# Designing a minibinder for ADP-ribosyl-(dinitrogen reductase) hydrolase

The target is ADP-ribosyl-(dinitrogen reductase) hydrolase from Pseudomonadota, or possibly one domain of it.

Target sequence: MVTRHKVSEAEIHEAFASRDGGILEDTRAENRTIPPTLWFIAETFKGRLLKIVFIQDGENTIIKTAYEPNREEIRIYDKYKD

Starting binder: QERRIRPYNFYTQMAESTLEVLKKSNPNPRALEKMEKSAKKQLQNVSGEIGKRFEELLELIEERRQ

Predicted structure:
Amino acid sequence: MVTRHKVSEAEIHEAFASRDGGILEDTRAENRTIPPTLWFIAETFKGRLLKIVFIQDGENTIIKTAYEPNREEIRIYDKYKD
Amino acid sequence: QERRIRPYNFYTQMAESTLEVLKKSNPNPRALEKMEKSAKKQLQNVSGEIGKRFEELLELIEERRQ
């Protein structure tokens, strides 16, 4: 995980609680997993924008990484989130 | 190329995270509005036990807005 600032467990909960965009699947062949790798972008309560990357294994949500997205990642999410 | 999906089971994590936030912090009015909007959106897609959880969460959020 590469970030300028650490992402706390509380911030991850805030991102899940505030998410109003869709969940995207990373379909690039080099990043494919079973189960597939999923992600979304949402804000923490203080306005920090986070990309949350996770796997859904049945009812278990497994966080793979969380970090501040770059401009391109934000553009992609805004394009496909709805 | 990314595609939006509709995952079946992540709703439990959303409900747990929402409850954790309500129990462990004091969300400001803007945060409560975002949480309410998100929970209402999820409720459109779920039913049964998980739907009941989101209804209960919306009640808690409304209480905090008071």

All structures and outcomes here come from computation, not from experiment.

## Design 1

Problem: With the starting binder as the reference, what does P7M do to affinity?

Solution: It lowers predicted affinity sharply. Binder Pro7 rests against target Ile23, whereas the variant has no reliable placement. Proline's rigidity may help shape the binder's N-terminal loop. The reference stays.

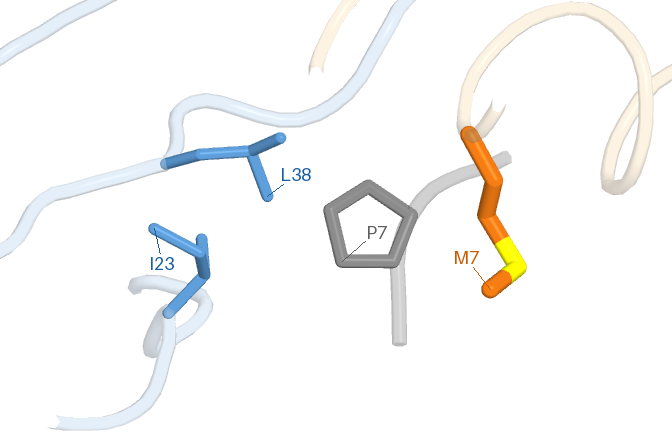
P7M is overlaid on the earlier pose near target Ile23 and Leu38, with the old side chain gray, the new orange and target residues blue. Here and below, any dashes link polar atoms that lie close in one sampled model; only those that persist from model to model count as bonds in the text.

## Design 2

Problem: What happens to binding when the binder carries I5M, M35Y and K37Y?

Solution: Predicted binding deteriorates greatly, so none is kept. In the reference, binder Ile5 touches target Ile23 and Leu38, Met35 meets target Ala17 and Phe45, and Lys37 forms a salt bridge with target Asp20. The variant's pose is too uncertain to show which change matters.

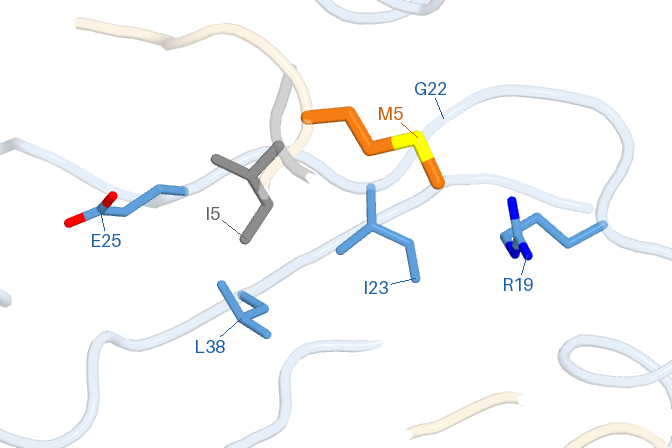
I5M is shown near target Ile23, Glu25 and Leu38.

## Design 3

Problem: How do R6E and M35V affect the thermodynamic favorability of binding?

Solution: It is predicted to go up. Binder Arg6 has no lasting contact, but Glu6 forms a salt bridge with target Arg19. In the second helix, Val35 retains methionine's contacts with target Ala17 and Phase45. Charge pairing may help, though neither substitution is tested alone. This becomes the reference.

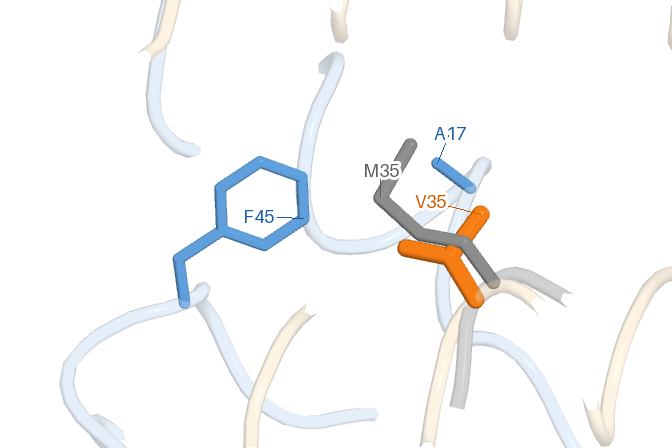
M35V is shown beside target Ala17 and Phase45.

## Design 4

Problem: Does the F10Y variant bind less well than the reference?

Solution: No, about as well in the model. In the first helix, binder Tyr10 keeps phenylalanine's contacts with target Phe16, Ile23 and Phe54 and adds a hydrogen bond to target Arg19. Binder Glu6 and Lys41 lose their salt bridges, perhaps offsetting that gain. Phe10 stays.

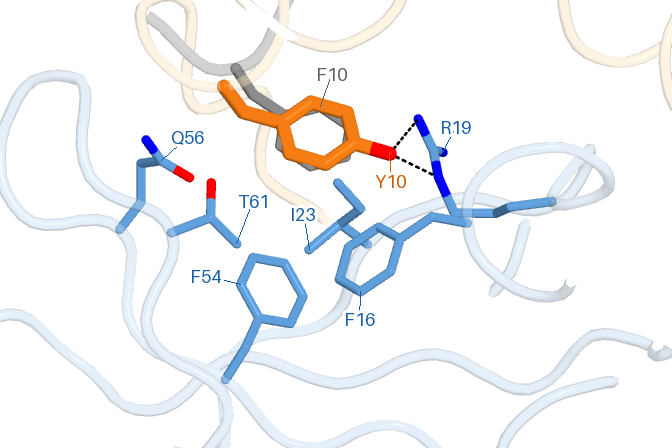
F10Y is shown among target Phe16, Arg19, Ile23 and Phe54.

## Design 5

Problem: Would R4A make a stronger or weaker binder?

Solution: Neither; predicted binding is comparable. Binder Arg4 touches target Gly22 and Asp82 and hydrogen-bonds to the target's Lys81 backbone. Ala4 instead pairs its backbone with target Ile23, suggesting that the arginine's contacts are replaceable. The reference stays.

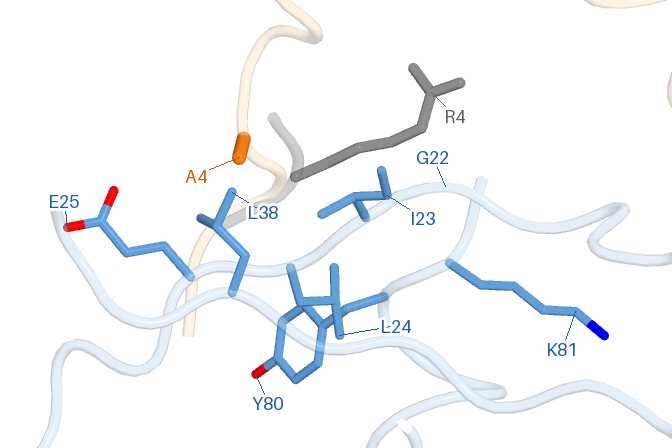
R4A is shown near target Gly22, Ile23 and Lys81.

## Design 6

Problem: Is the effect of E2G, S25T and V35I on affinity positive, negative or null?

Solution: Negative, by prediction. Binder Glu2 lies against target Trp39, Ile76 and Tyr80, hydrogen-bonding to the tryptophan, while Gly2 only grazes the target. Binder Thr25 loosens serine's contact with target Phe45, and Ile35 loses target Ala17. Any of these losses could contribute, and the reference stays.

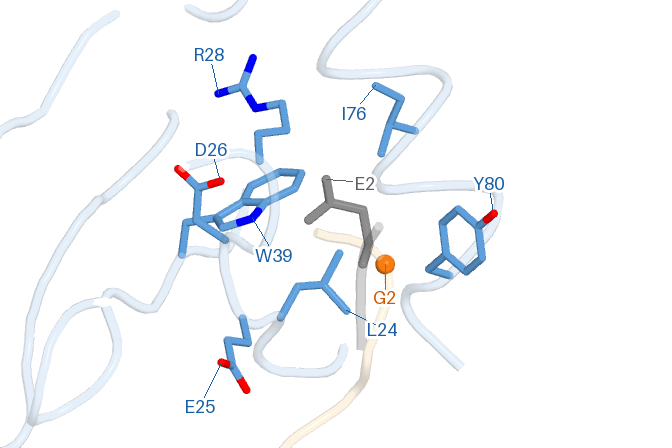
E2G is shown near target Trp39, Ile76 and Tyr80.

## Design 7

Problem: What do R4M, L22Q and S38W do to affinity?

Solution: They lower predicted affinity sharply and are dropped. No dependable pose emerges. Binder Ser38 hydrogen-bonds to the target backbone at Ala17 and Arg19, where tryptophan may not fit. Its effect cannot be separated from replacing binder Arg4, or Leu22 near target Phe45.

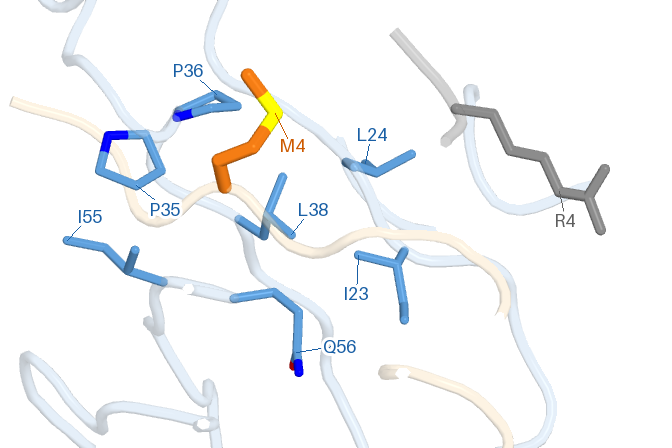
R4M is overlaid on the earlier pose, with target Ile23, Leu24 and Leu38.

## Design 8

Problem: What happens to binding with N9Q, T18L and K34V?

Solution: Modelled binding deteriorates greatly, so the reference stays. Binder Asn9 hydrogen-bonds to the target's Gly58 backbone, Thr18 touches target Ala17, and Lys34 pairs with target Glu43. Valine cannot form that salt bridge, but without a trustworthy pose the cause remains open.

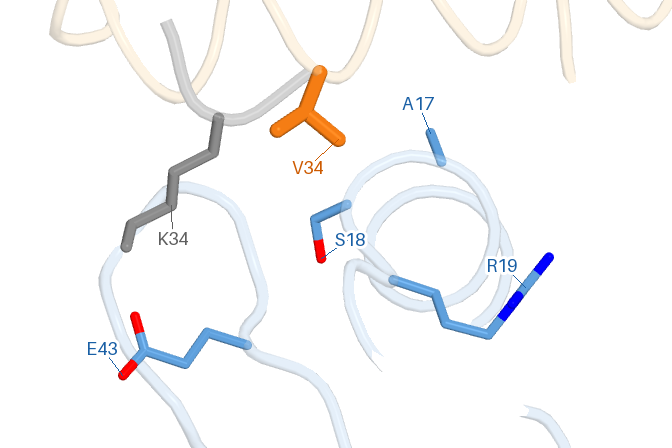
K34V is shown near target Ser18 and Glu43.

## Design 9

Problem: How do R3K, I5V and S38M affect the favorability of binding?

Solution: It is predicted to fall steeply. Binder positions 3 and 5 keep their backbone pairing with target Glu25 and Ile23. Met38 touches target Ala17 but loses serine's hydrogen bonds. Together with design 7, this suggests, without isolating it, that position 38 suits a small polar residue. Nothing is kept.

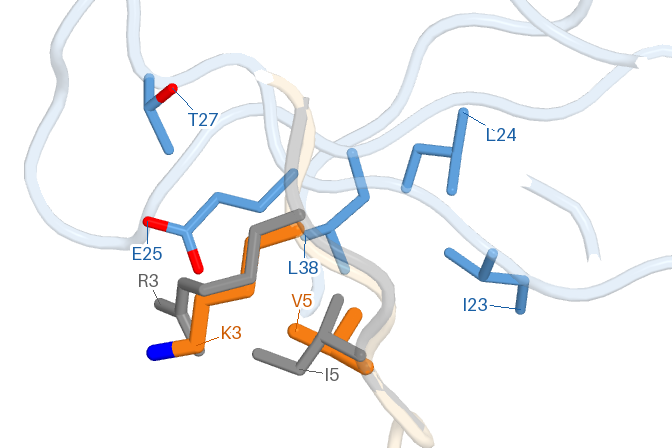
R3K and I5V are shown near target Ile23, Glu25 and Leu38.

## Design 10

Problem: Does the R3F variant bind less well than the reference?

Solution: No, it is expected to bind about as well. Binder Phe3 loses arginine's salt bridge with target Glu25 but keeps the backbone hydrogen bond, so the charge seems dispensable here. Arg3 stays.

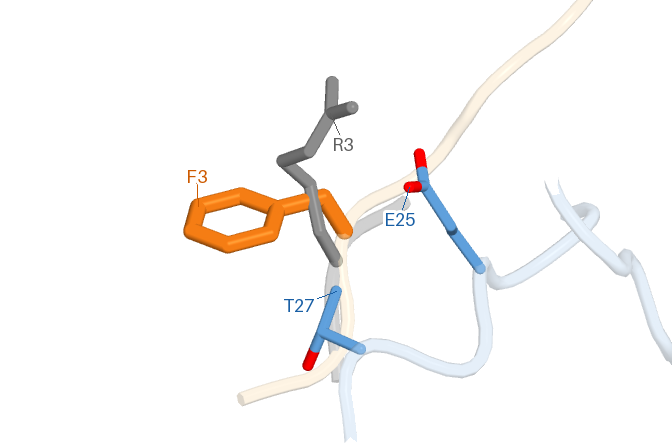
R3F is shown beside target Glu25 and Thr27.

## Design 11

Problem: Would F10M, M14N and A31V make a stronger or weaker binder?

Solution: Stronger, by prediction. Binder Met10 keeps target Phe16 and Phe54 and trades target Ile23 for Gln56, while Asn14 has less contact with target Phe16 than methionine does. Binder Val31 adds target Glu43 to alanine's contact with Phe45, which binder Leu22 and Asn28 now also engage. Enclosing that aromatic ring may help, though no substitution can be singled out. This becomes the reference.

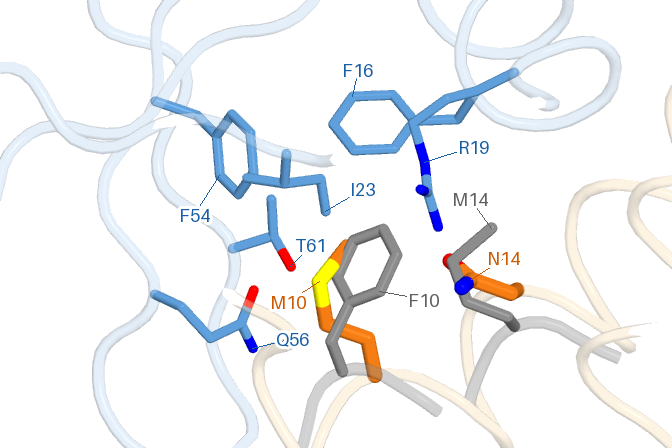
F10M and M14N are shown near target Phe16, Phe54 and Gln56.

## Design 12

Problem: Is the effect of R3S, N9L and N14I positive, negative or null?

Solution: Negative for predicted affinity. Binder Ser3 loses the backbone pairing with target Glu25, and Leu9 cannot reproduce asparagine's hydrogen bond to target Gly58. Position 14 still only brushes target Phe16. The missing bonds plausibly contribute, and the reference stays.

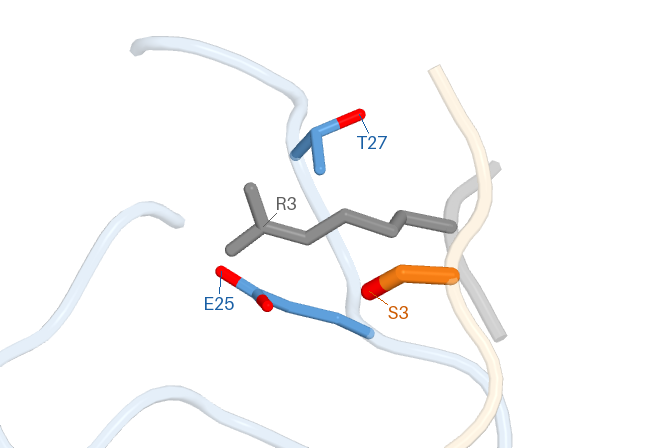
R3S is shown beside target Glu25 and Thr27.

## Design 13

Problem: What does P27L do to affinity?

Solution: It lowers computed affinity. Both residues touch target Phe45 from the loop between the binder's helices, but with leucine, binder Leu22 loses its contact with that residue and Asn28 its backbone bond. Proline probably holds the loop in shape, and it stays.

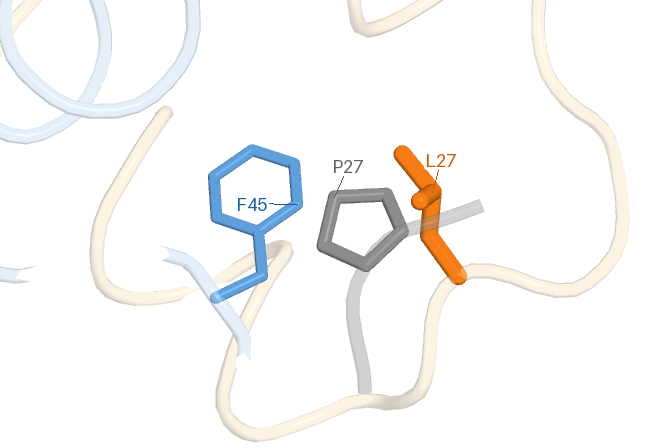
P27L is shown by target Phe45, with the old binder overlaid on the new pose.

## Design 14

Problem: What happens to binding with R3Y and K34E?

Solution: Predicted binding deteriorates greatly. Binder Tyr3 keeps its backbone bond and adds contacts with target Leu24, Thr27 and Tyr80. Binder Glu34, however, replaces lysine's salt bridge to target Glu43 with a like charge. Repulsion is the likelier cause, though it is not isolated. Neither is kept.

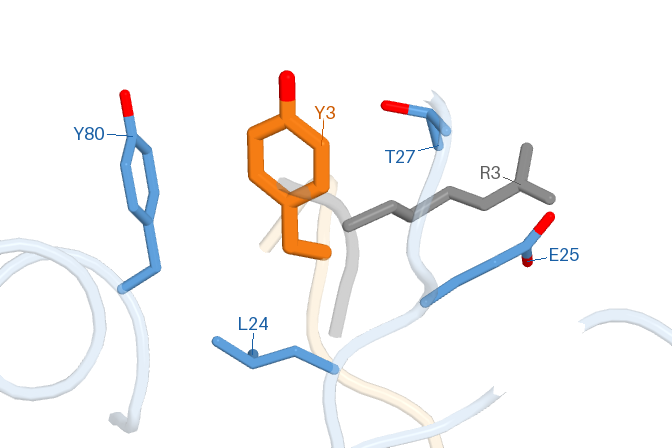
R3Y is shown among target Leu24, Glu25, Thr27 and Tyr80.

## Design 15

Problem: How does E6Q affect the favorability of binding?

Solution: It is essentially unaffected in the model. In this reference, binder Glu6 has no persistent salt bridge to lose, and Gln6 only skims target Ile23, which may explain why the charge matters little. Glu6 stays.

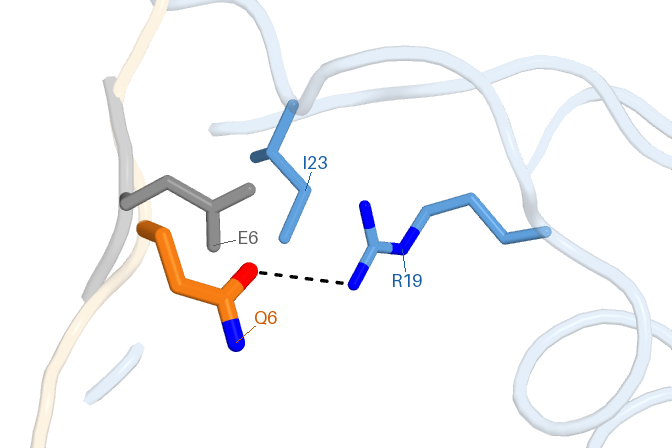
E6Q is shown near target Arg19 and Ile23.

## Design 16

Problem: Does the R4I variant bind less well than the reference?

Solution: No, it is predicted to bind better. Binder Arg4 touches target Gly22, Leu24 and Asp82, whereas Ile4 nestles against target Ile23 and Leu38 and pairs backbones with Ile23. The binder's tail apparently slides by one residue: Gln1 replaces Glu2 at target Trp39, and Arg3 inherits Arg4's contacts. Alanine makes the same backbone bond without a gain in design 5, so the larger hydrophobic side chain probably matters. This becomes the reference.

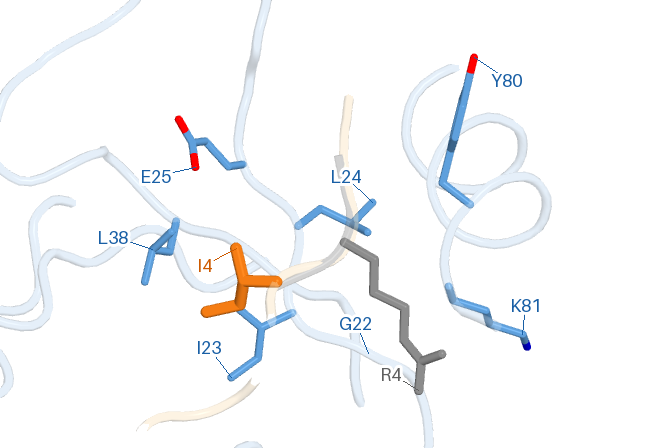
R4I is shown near target Ile23, Leu24 and Leu38.

## Design 17

Problem: Would R3P and S25H make a stronger or weaker binder?

Solution: Much weaker, by prediction. Binder Pro3 loses arginine's contacts with target Gly22, Leu24 and Asp82, and Gln1 releases target Thr27 and Trp39. Position 25 stays marginal with either residue. Proline may distort the tail, though it is not tested alone. The reference stays.

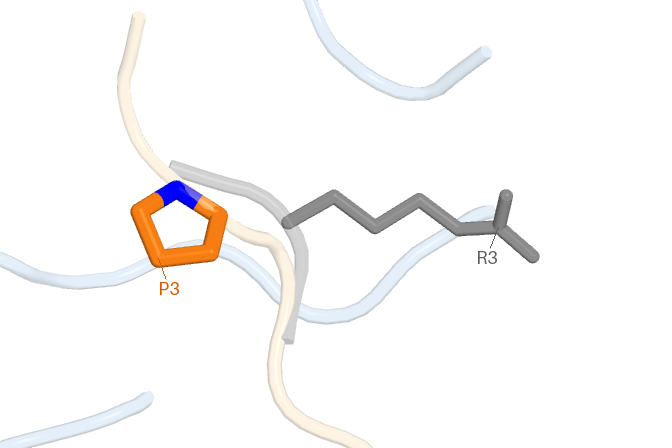
R3P is shown with the old binder overlaid on the new pose and no target residue close enough to draw.

## Design 18

Problem: Is the effect of R3P, Q13N and S17I positive, negative or null?

Solution: Negative for modelled affinity. Binder Pro3 again loses arginine's contacts, and Asn13 gives up glutamine's hydrogen bonds to target Gln56, Thr61 and the Glu59 backbone. Binder Ile17 touches target His13 without serine's hydrogen bond. Each loss could contribute, and nothing is kept.

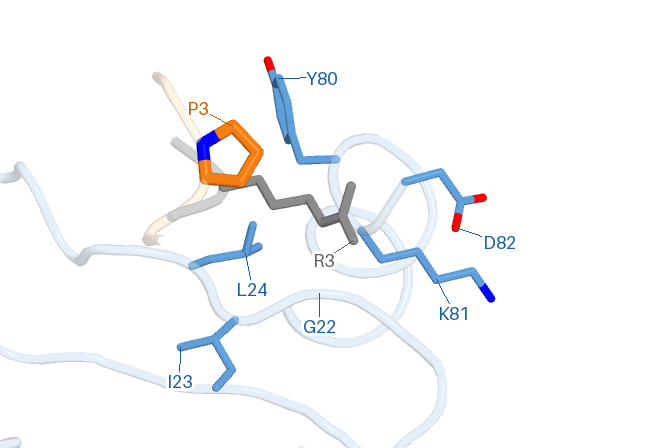
R3P is shown near target Gly22, Ile23, Leu24 and Asp82.

## Design 19

Problem: What does Q13N alone do to affinity?

Solution: It lowers predicted affinity sharply. Binder Asn13 still bonds to the target's Glu59 backbone but misses target Gln56 and Thr61, probably because it is one methylene shorter. The contacts do not explain why design 18 suffers less. Gln13 stays.

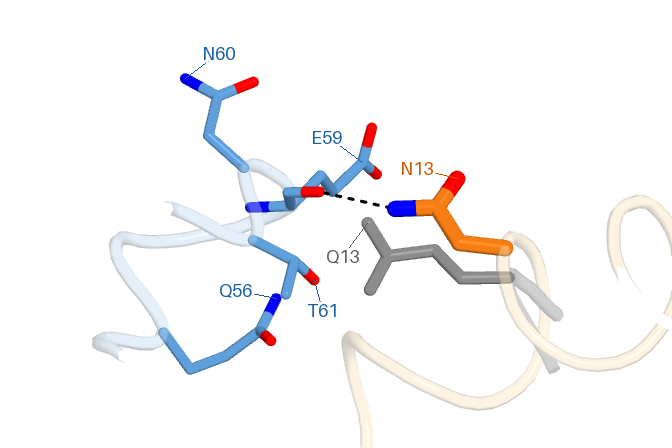
Q13N is shown among target Gln56, Glu59 and Thr61.

## What the predictions favor

Design 16 is the best overall and is predicted to bind far better than the start. It carries R4I, R6E, F10M, M14N, A31V and M35V.

Final binder: QERIIEPYNMYTQNAESTLEVLKKSNPNPRVLEKVEKSAKKQLQNVSGEIGKRFEELLELIEERRQ

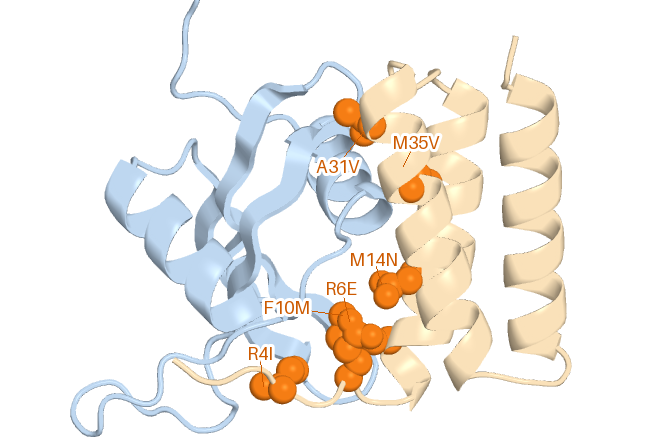
The final complex shows the target in pale blue, the binder in pale orange and side chains changed from the start as orange spheres.

The predictions favor a binder tail that pairs backbones with target Ile23 and Glu25 and sets a hydrophobic Ile4 against target Ile23 and Leu38. In the first helix, they favor the long amide of Gln13 reaching target Gln56 and Thr61, and accept methionine or an aromatic residue at position 10. Target Phe45 appears best surrounded by nonpolar binder residues: Val21, Leu22, Pro27 and Val31. In the second helix, evidence from combined substitutions points to a positive Lys34 opposite target Glu43 and a small hydrogen-bonding Ser38.

The predictions argue against shortening binder Gln13 or replacing Pro7 or Pro27. Less certainly, they disfavor proline at position 3, a negative charge at 34 and bulk at 38.